Fitting a nanobody to an AsnC family transcriptional regulator

The starting design is a nanobody of 124 residues, modelled against a helical face and a neighboring strand of its target, an AsnC family transcriptional regulator from Alphaproteobacteria. Every structure here, and every gain, loss or tie, is a computed estimate rather than a measurement.

Target sequence: MIDESDKKILDLLQRDGRLTNAEIADRVGLSVSAAHRRVKQLEAEGVITGYSAKVDRSAAGLNVLAYIFVKLDFHTEEHLAIFEKQVNLIDEVVSCSAISGAAGDYILQVVARDMDAFAEVALKKLVRLPGVKDSSSNFVLSTMKQSAGWPLSI

Starting nanobody: QVQLVESGGGLVQAGGSLTLSCVASGRTFSIVSSGWFRQAPGKEREFVAAISKSSGRTNYADSVKGRFTISRDDAKNTVYLQMNSLKPEETAVYYCAAFVLFVTSRSLSAKIYWGQGTQVTVSS

Folding the sequences together gives this model.
Amino acid sequence: MIDESDKKILDLLQRDGRLTNAEIADRVGLSVSAAHRRVKQLEAEGVITGYSAKVDRSAAGLNVLAYIFVKLDFHTEEHLAIFEKQVNLIDEVVSCSAISGAAGDYILQVVARDMDAFAEVALKKLVRLPGVKDSSSNFVLSTMKQSAGWPLSI
Amino acid sequence: QVQLVESGGGLVQAGGSLTLSCVASGRTFSIVSSGWFRQAPGKEREFVAAISKSSGRTNYADSVKGRFTISRDDAKNTVYLQMNSLKPEETAVYYCAAFVLFVTSRSLSAKIYWGQGTQVTVSS
Repeated sequence: MIDESDKKILDLLQRDGRLTNAEIADRVGLSVSAAHRRVKQLEAEGVITGYSAKVDRSAAGLNVLAYIFVKLDFHTEEHLAIFEKQVNLIDEVVSCSAISGAAGDYILQVVARDMDAFAEVALKKLVRLPGVKDSSSNFVLSTMKQSAGWPLSI
Repeated sequence: QVQLVESGGGLVQAGGSLTLSCVASGRTFSIVSSGWFRQAPGKEREFVAAISKSSGRTNYADSVKGRFTISRDDAKNTVYLQMNSLKPEETAVYYCAAFVLFVTSRSLSAKIYWGQGTQVTVSS
């Protein structure tokens, strides 16, 4: 159960994971010990799943980003499990979600250093995924909004 | 918008050689990479080789390295697969594939196009 103080803590940490318990306490209006206890509880309950650095994709030299809609021939539980296992082994696939609707069965987010590398990933790794009937790659031209974390007050 | 036609398949004895050809037509300037795949009866389609149009860089499946060579002739819009020291287990339908870009002023997307396949049979 996430109360209003917990929501404030989560909002702060989603924007800056390096805040100290003292800094959190000051901004939320809690004692340092209360902030510490709440953070530890949120971690223990799995509400906070982890901490990581955010990395600029262009600075890392990953200049191509695409969303790939994938349509499969089969939807048996066995074939889907194999597909999901195999897609998780491909480092260039940074996310994969099962989606509803006619556009496809999965949407993948794929990165590469350049278009040649992307084509190699598509031909060598993505075509090998079991059951792929059809795929459509859609390249990101620009990013208008970046995620700032989950909006907890909506 | 891109059509691919394979040829050169046939019957060959084990240890023999074949050259497959894949002729592209249509909007061939949009091809970024080309490749060869194969599918034996009752098995999943598998990657054989690929070649980048711009860099000429090639990639091969481990099972064919050193025996197969992919190349291209841009003047003829043709991709070749030279297959040497053929083994009976390499009997399959061989497919040509092309990774094709679609560019507009507001859109960039890609799709893979496939040929109809050519049968290769390696007898012992």

Residues are numbered sequentially along each chain, not by an antibody scheme. In CDR3, the nanobody's L108 and A110 form backbone hydrogen bonds with the target's strand at F139 and S137. The nanobody's F99, L101 and I112, with framework residues F37 and W114, cover a hydrophobic patch that includes the target's M115, F118, A119, A122, L123, V127 and F139. Framework F47 rests against the target's K124. From CDR2, S52 and S54 hydrogen bond to the target's D116, while R57 and N59 engage its E120.

All swaps are in the nanobody. Each mutant is built on, and compared with, the best design so far, called the template.

Q: What do L108F, S109R and I112L do together in CDR3?

A: The mutant ranks worse. It has no reliable docked position, so its new contacts are unknown. In the template, L108 lies against the target's F139, S109 skims the strand, and I112 meets the target's L123. Larger side chains might crowd the strand, but no single swap can be blamed.

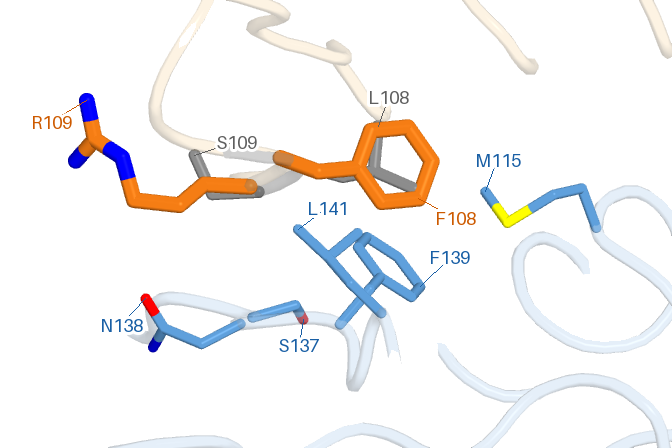
L108F and S109R near the target's S137, N138 and F139, with old side chains in gray, new ones in orange and target residues in blue. Only one of the repeated predictions is pictured each time, with dashes for its possible hydrogen bonds; the discussion ignores those that don't recur across predictions.

Q: How does N59G in CDR2 fare with L101V in CDR3?

A: This pair ranks worse, and its placement is uncertain. Glycine removes the amide that hydrogen bonds to the target's E120, and valine shortens a side chain that reaches the target's M115 and F139. Either loss could matter.

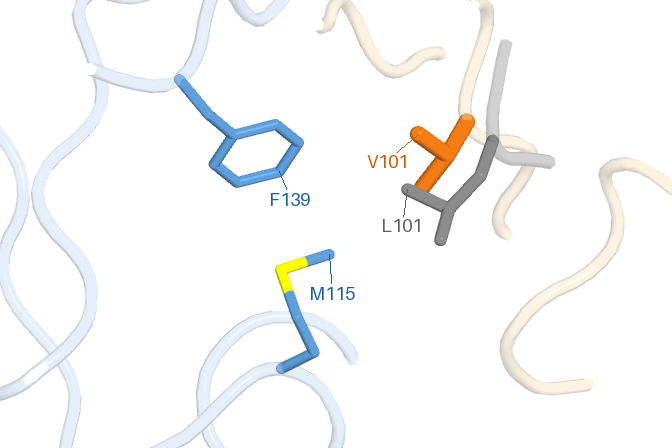
L101V beside the target's M115 and F139.

Q: What about V32W, S55K and A110H, one in each CDR?

A: They rank far worse, with no dependable model of the complex. The nanobody's V32 and S55 only graze the helical face, while A110 sits against the target's F139. All three replacements are bulkier, so crowding is a plausible cause.

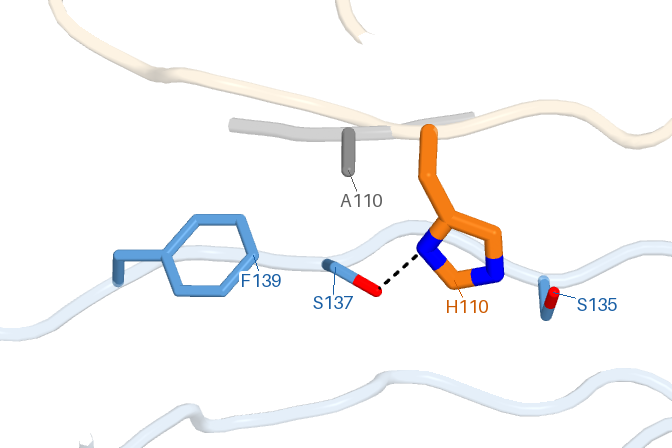
A110H with the target's S135, S137 and F139.

Q: What happens with L108M alone?

A: It ranks far better and becomes the template. Like leucine, methionine hydrogen bonds to the target's F139 through the backbone and rests against that residue. An unbranched, flexible side chain may fit the hydrophobic surface more comfortably, though the unchanged contacts do not explain so large a gain.

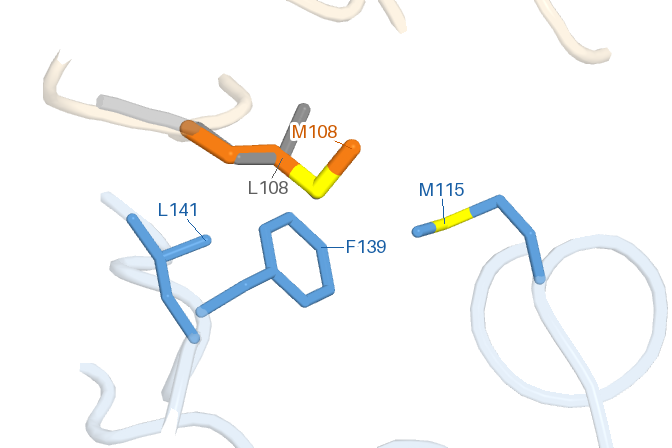
L108M among the target's M115, F139 and L141.

Q: Does K111R in CDR3 make a difference?

A: The ranking is about the same, so the template keeps lysine. Both side chains are long and positive, and both form a salt bridge with the target's D134.

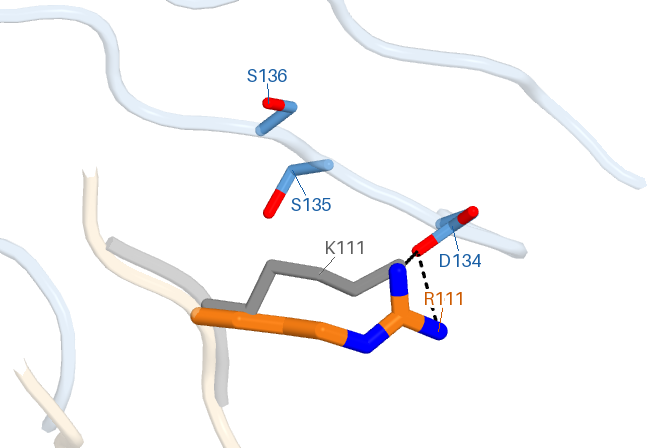
K111R near the target's D134, S135 and S136.

Q: How do A50H, R106E and S109T fare?

A: Far worse is where this mutant ranks, and it cannot be placed with confidence. In the template, A50 of CDR2 has no lasting contact, R106 brushes the target's L141, and S109 skims the strand. Added bulk at 50 or the reversed charge at 106 could be responsible, but the effects cannot be separated.

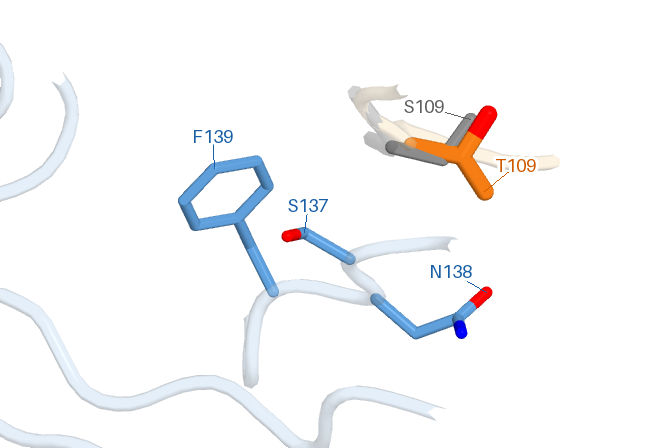
S109T alongside the target's S137, N138 and F139.

Q: What does R57K do in CDR2?

A: It leaves the ranking about level and is not kept. In this template, R57 no longer holds a consistent contact, whereas lysine forms a salt bridge with the target's E120. The added charge pair brings no clear benefit.

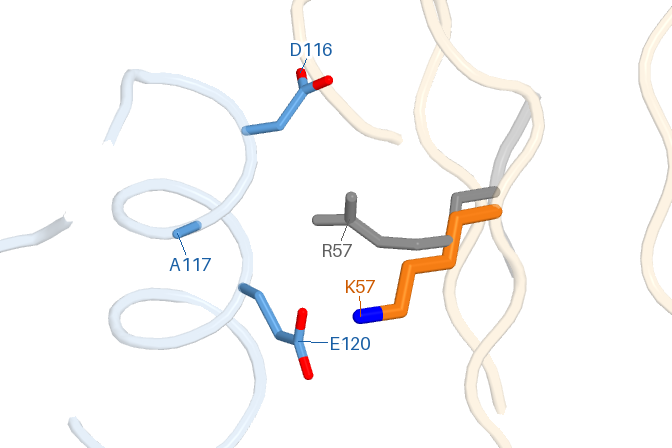
R57K near the target's D116 and E120.

Q: What follows from S54D with S109P?

A: The pair ranks far worse and yields no trustworthy docking. The nanobody's S54 lies near the target's D116, where another aspartate could be repelled. Proline at 109 would constrain the backbone between the two residues that pair with the target's strand. Both are reasonable suspects.

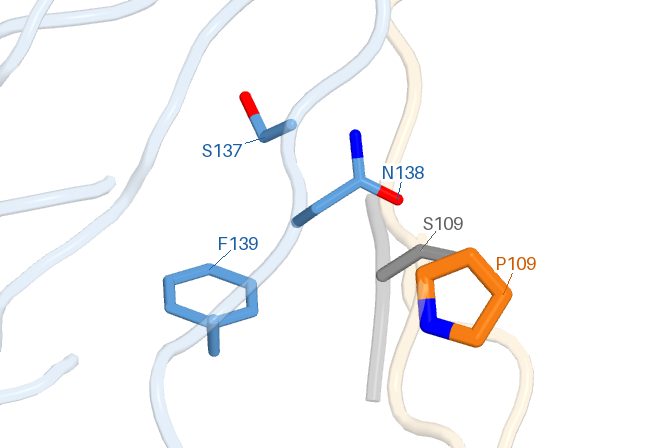
S109P next to the target's S137, N138 and F139.

Q: And S109T together with K111R?

A: This mutant ranks better, and both swaps enter the template. Threonine, with its extra methyl group, settles against the target's N138, which serine only skims. Its branched shape also suits extended backbones. Arginine keeps the salt bridge to the target's D134. Since K111R alone changes little, threonine is the likelier contributor, although it is never tested by itself.

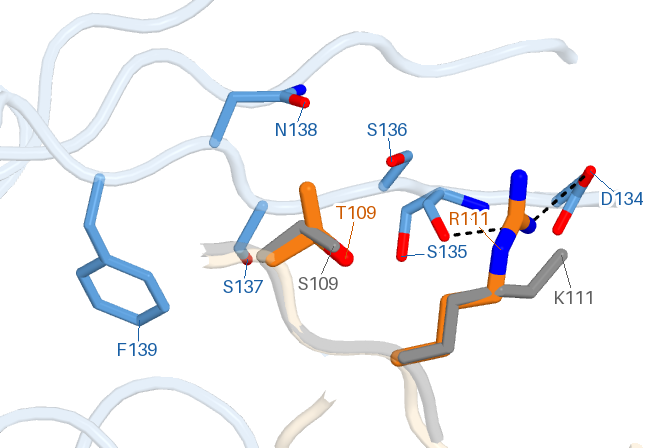
S109T and K111R along the target's D134 to F139.

Q: What is the effect of S33P, S55G and F99G?

A: The three rank far worse, leaving the binding position unresolved. In the template, F99 of CDR3 spans the target's F118, A119, A122, L123 and F139, and glycine would strip that cover away. S55G also removes a hydroxyl that now bonds to the target's D116, and proline may distort CDR1.

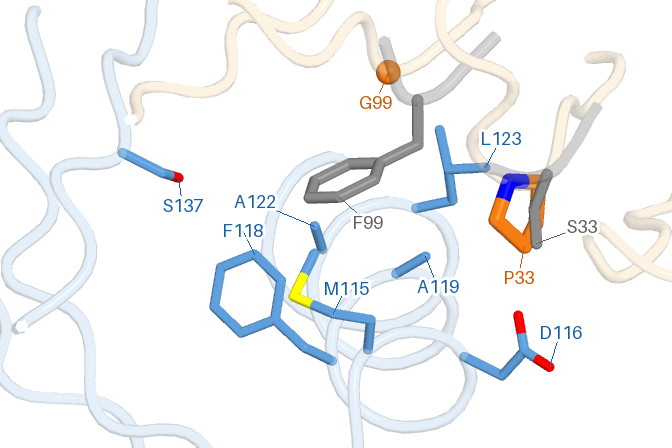
F99G and S33P facing the target's F118, A119, A122 and L123.

Q: How does R57K behave on the current template?

A: Again the mutant ranks about the same, and arginine stays. This time both arginine and lysine form the salt bridge with the target's E120, so the two look interchangeable.

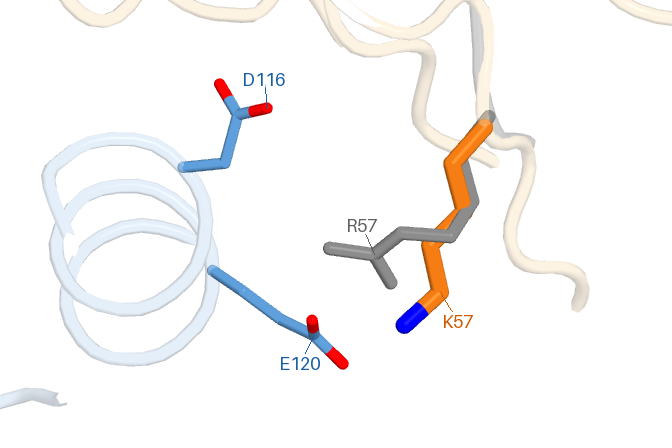
R57K with the target's D116 and E120.

Q: What if R57K comes with S107F in CDR3?

A: The combination ranks worse. Lysine preserves the bridge to the target's E120, but phenylalanine finds no stable partner where serine lightly touches the target's L141. Because R57K alone is neutral, S107F is the probable cause, perhaps by leaving a large hydrophobic ring exposed.

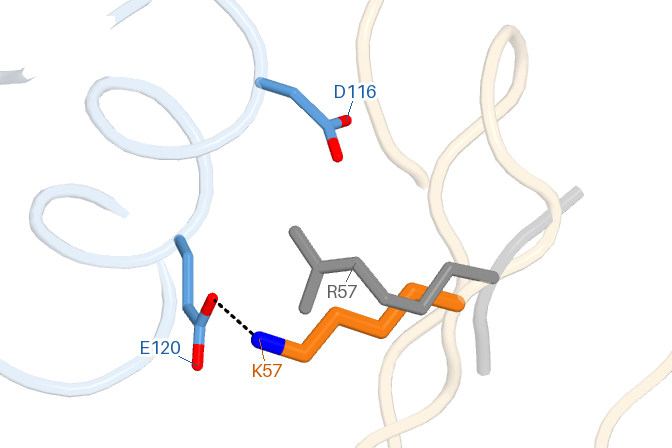
R57K close to the target's D116 and E120.

Q: What does S105P do in CDR3?

A: The ranking hardly moves, and the swap is not carried forward. Neither serine nor proline stays in contact with the target, and this part of the loop seems to tolerate a more rigid backbone.

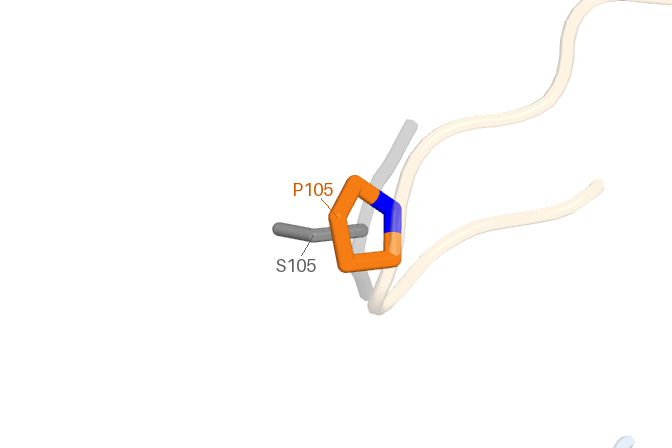
S105P, with no target residue near enough to be drawn.

Q: How does S33P fare with R106K?

A: This mutant ranks far worse and lacks a reliable fit. The nanobody's S33 grazes the target's A119 and L123, and R106 brushes its L141. Lysine preserves the charge, so suspicion falls on proline, which removes a backbone hydrogen bond donor. Both mutants carrying S33P fare badly, but neither isolates it.

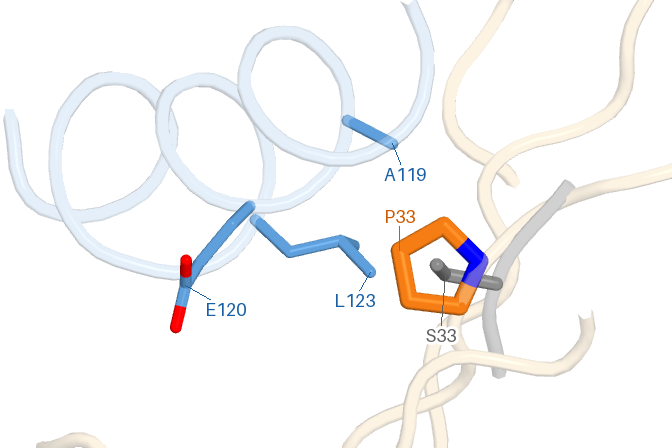
S33P opposite the target's A119, E120 and L123.

Q: What comes of S54T, S55M and R111G?

A: Together they rank far worse. Threonine keeps the hydrogen bond from position 54 to the target's D116, but methionine loses the one from 55, and the bond from the nanobody's S52 goes too. Glycine gives up the salt bridge to the target's D134, and T109 comes away from the target's N138. Losses on both sides of the interface may add up.

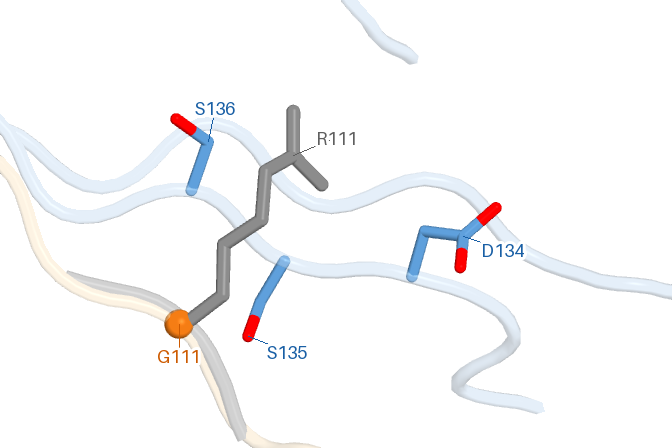
R111G by the target's D134, S135 and S136.

Q: What does N59Q change in CDR2?

A: It ranks about even with the template and is set aside. Asparagine here only grazes the target's E120 and K124, while the longer glutamine hydrogen bonds to both. However, the nanobody's S55 loses its bond to the target's D116, which may offset the gain.

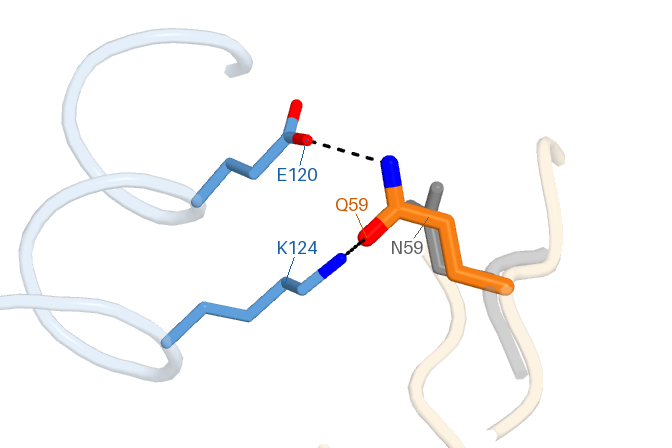
N59Q with the target's E120 and K124.

Q: What do S30G, R57K and T104G do together?

A: The mutant ranks better and takes over as the template. Positions 30 in CDR1 and 104 in CDR3 make no lasting contact before or after, and lysine keeps the bridge to the target's E120. Elsewhere, the nanobody's N59 closes on E120 and its W114 on the target's K133. Yet R111 loses its bridge to the target's D134, and framework R45 approaches the like-charged K133. With R57K neutral alone, the glycines may help by letting the loops relax, but the contacts give no clear explanation.

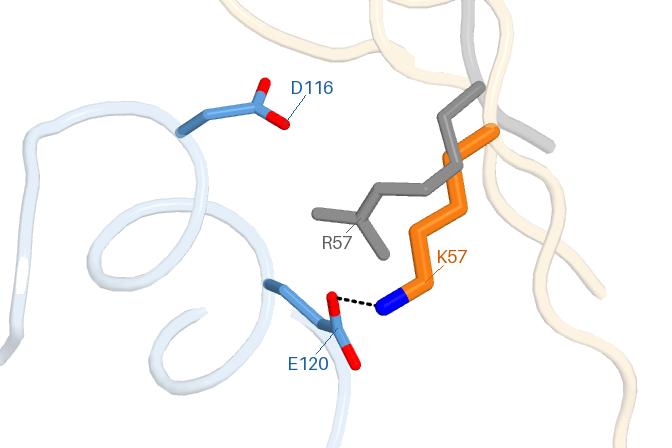
R57K beside the target's D116 and E120.

This last template is the best design overall. It carries S30G, R57K, T104G, L108M, S109T and K111R, ranks far better than the start, and has a confidently predicted interface.

Final nanobody: QVQLVESGGGLVQAGGSLTLSCVASGRTFGIVSSGWFRQAPGKEREFVAAISKSSGKTNYADSVKGRFTISRDDAKNTVYLQMNSLKPEETAVYYCAAFVLFVGSRSMTARIYWGQGTQVTVSS

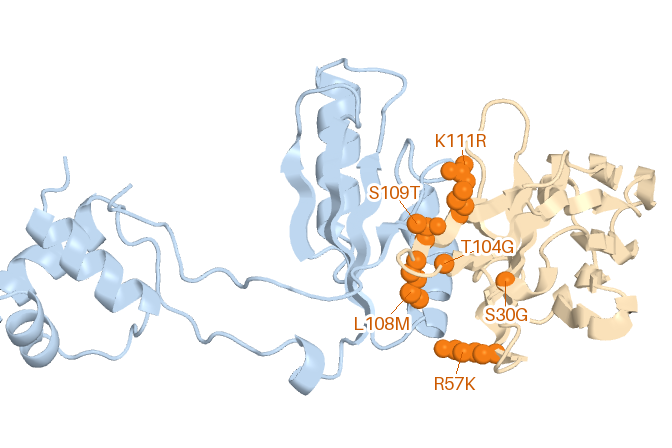
The whole final complex, with the target in pale blue, the nanobody in pale orange and side chains that differ from the start as orange spheres.

Against this target, the predictions favor a CDR3 that pairs with the strand at S137 and F139 through the backbone of nanobody positions 108 and 110. Methionine at 108, which ends up against the target's F139 and L141, is the clearest single gain. Threonine at 109 appears to suit the target's N138, and 110 stays small. The favored designs also keep the nanobody's hydrophobic F37, F99, L101, I112 and W114 over the patch around the target's M115, A119, L123 and V127.

Around that core, the predictions favor small hydroxyl side chains at nanobody positions 52, 54 and 55 near the target's D116, and an amide at 59 near its E120. Arginine or lysine serves at both 57 and 111, though the final R111 lies against the target's S136 without a salt bridge.

The predictions disfavor an aromatic ring at nanobody position 107. They also disfavor mutants that remove F99, put proline at 33 or 109, place an acid at 54 or add bulk at close-fitting sites, although these warnings all come from combined swaps.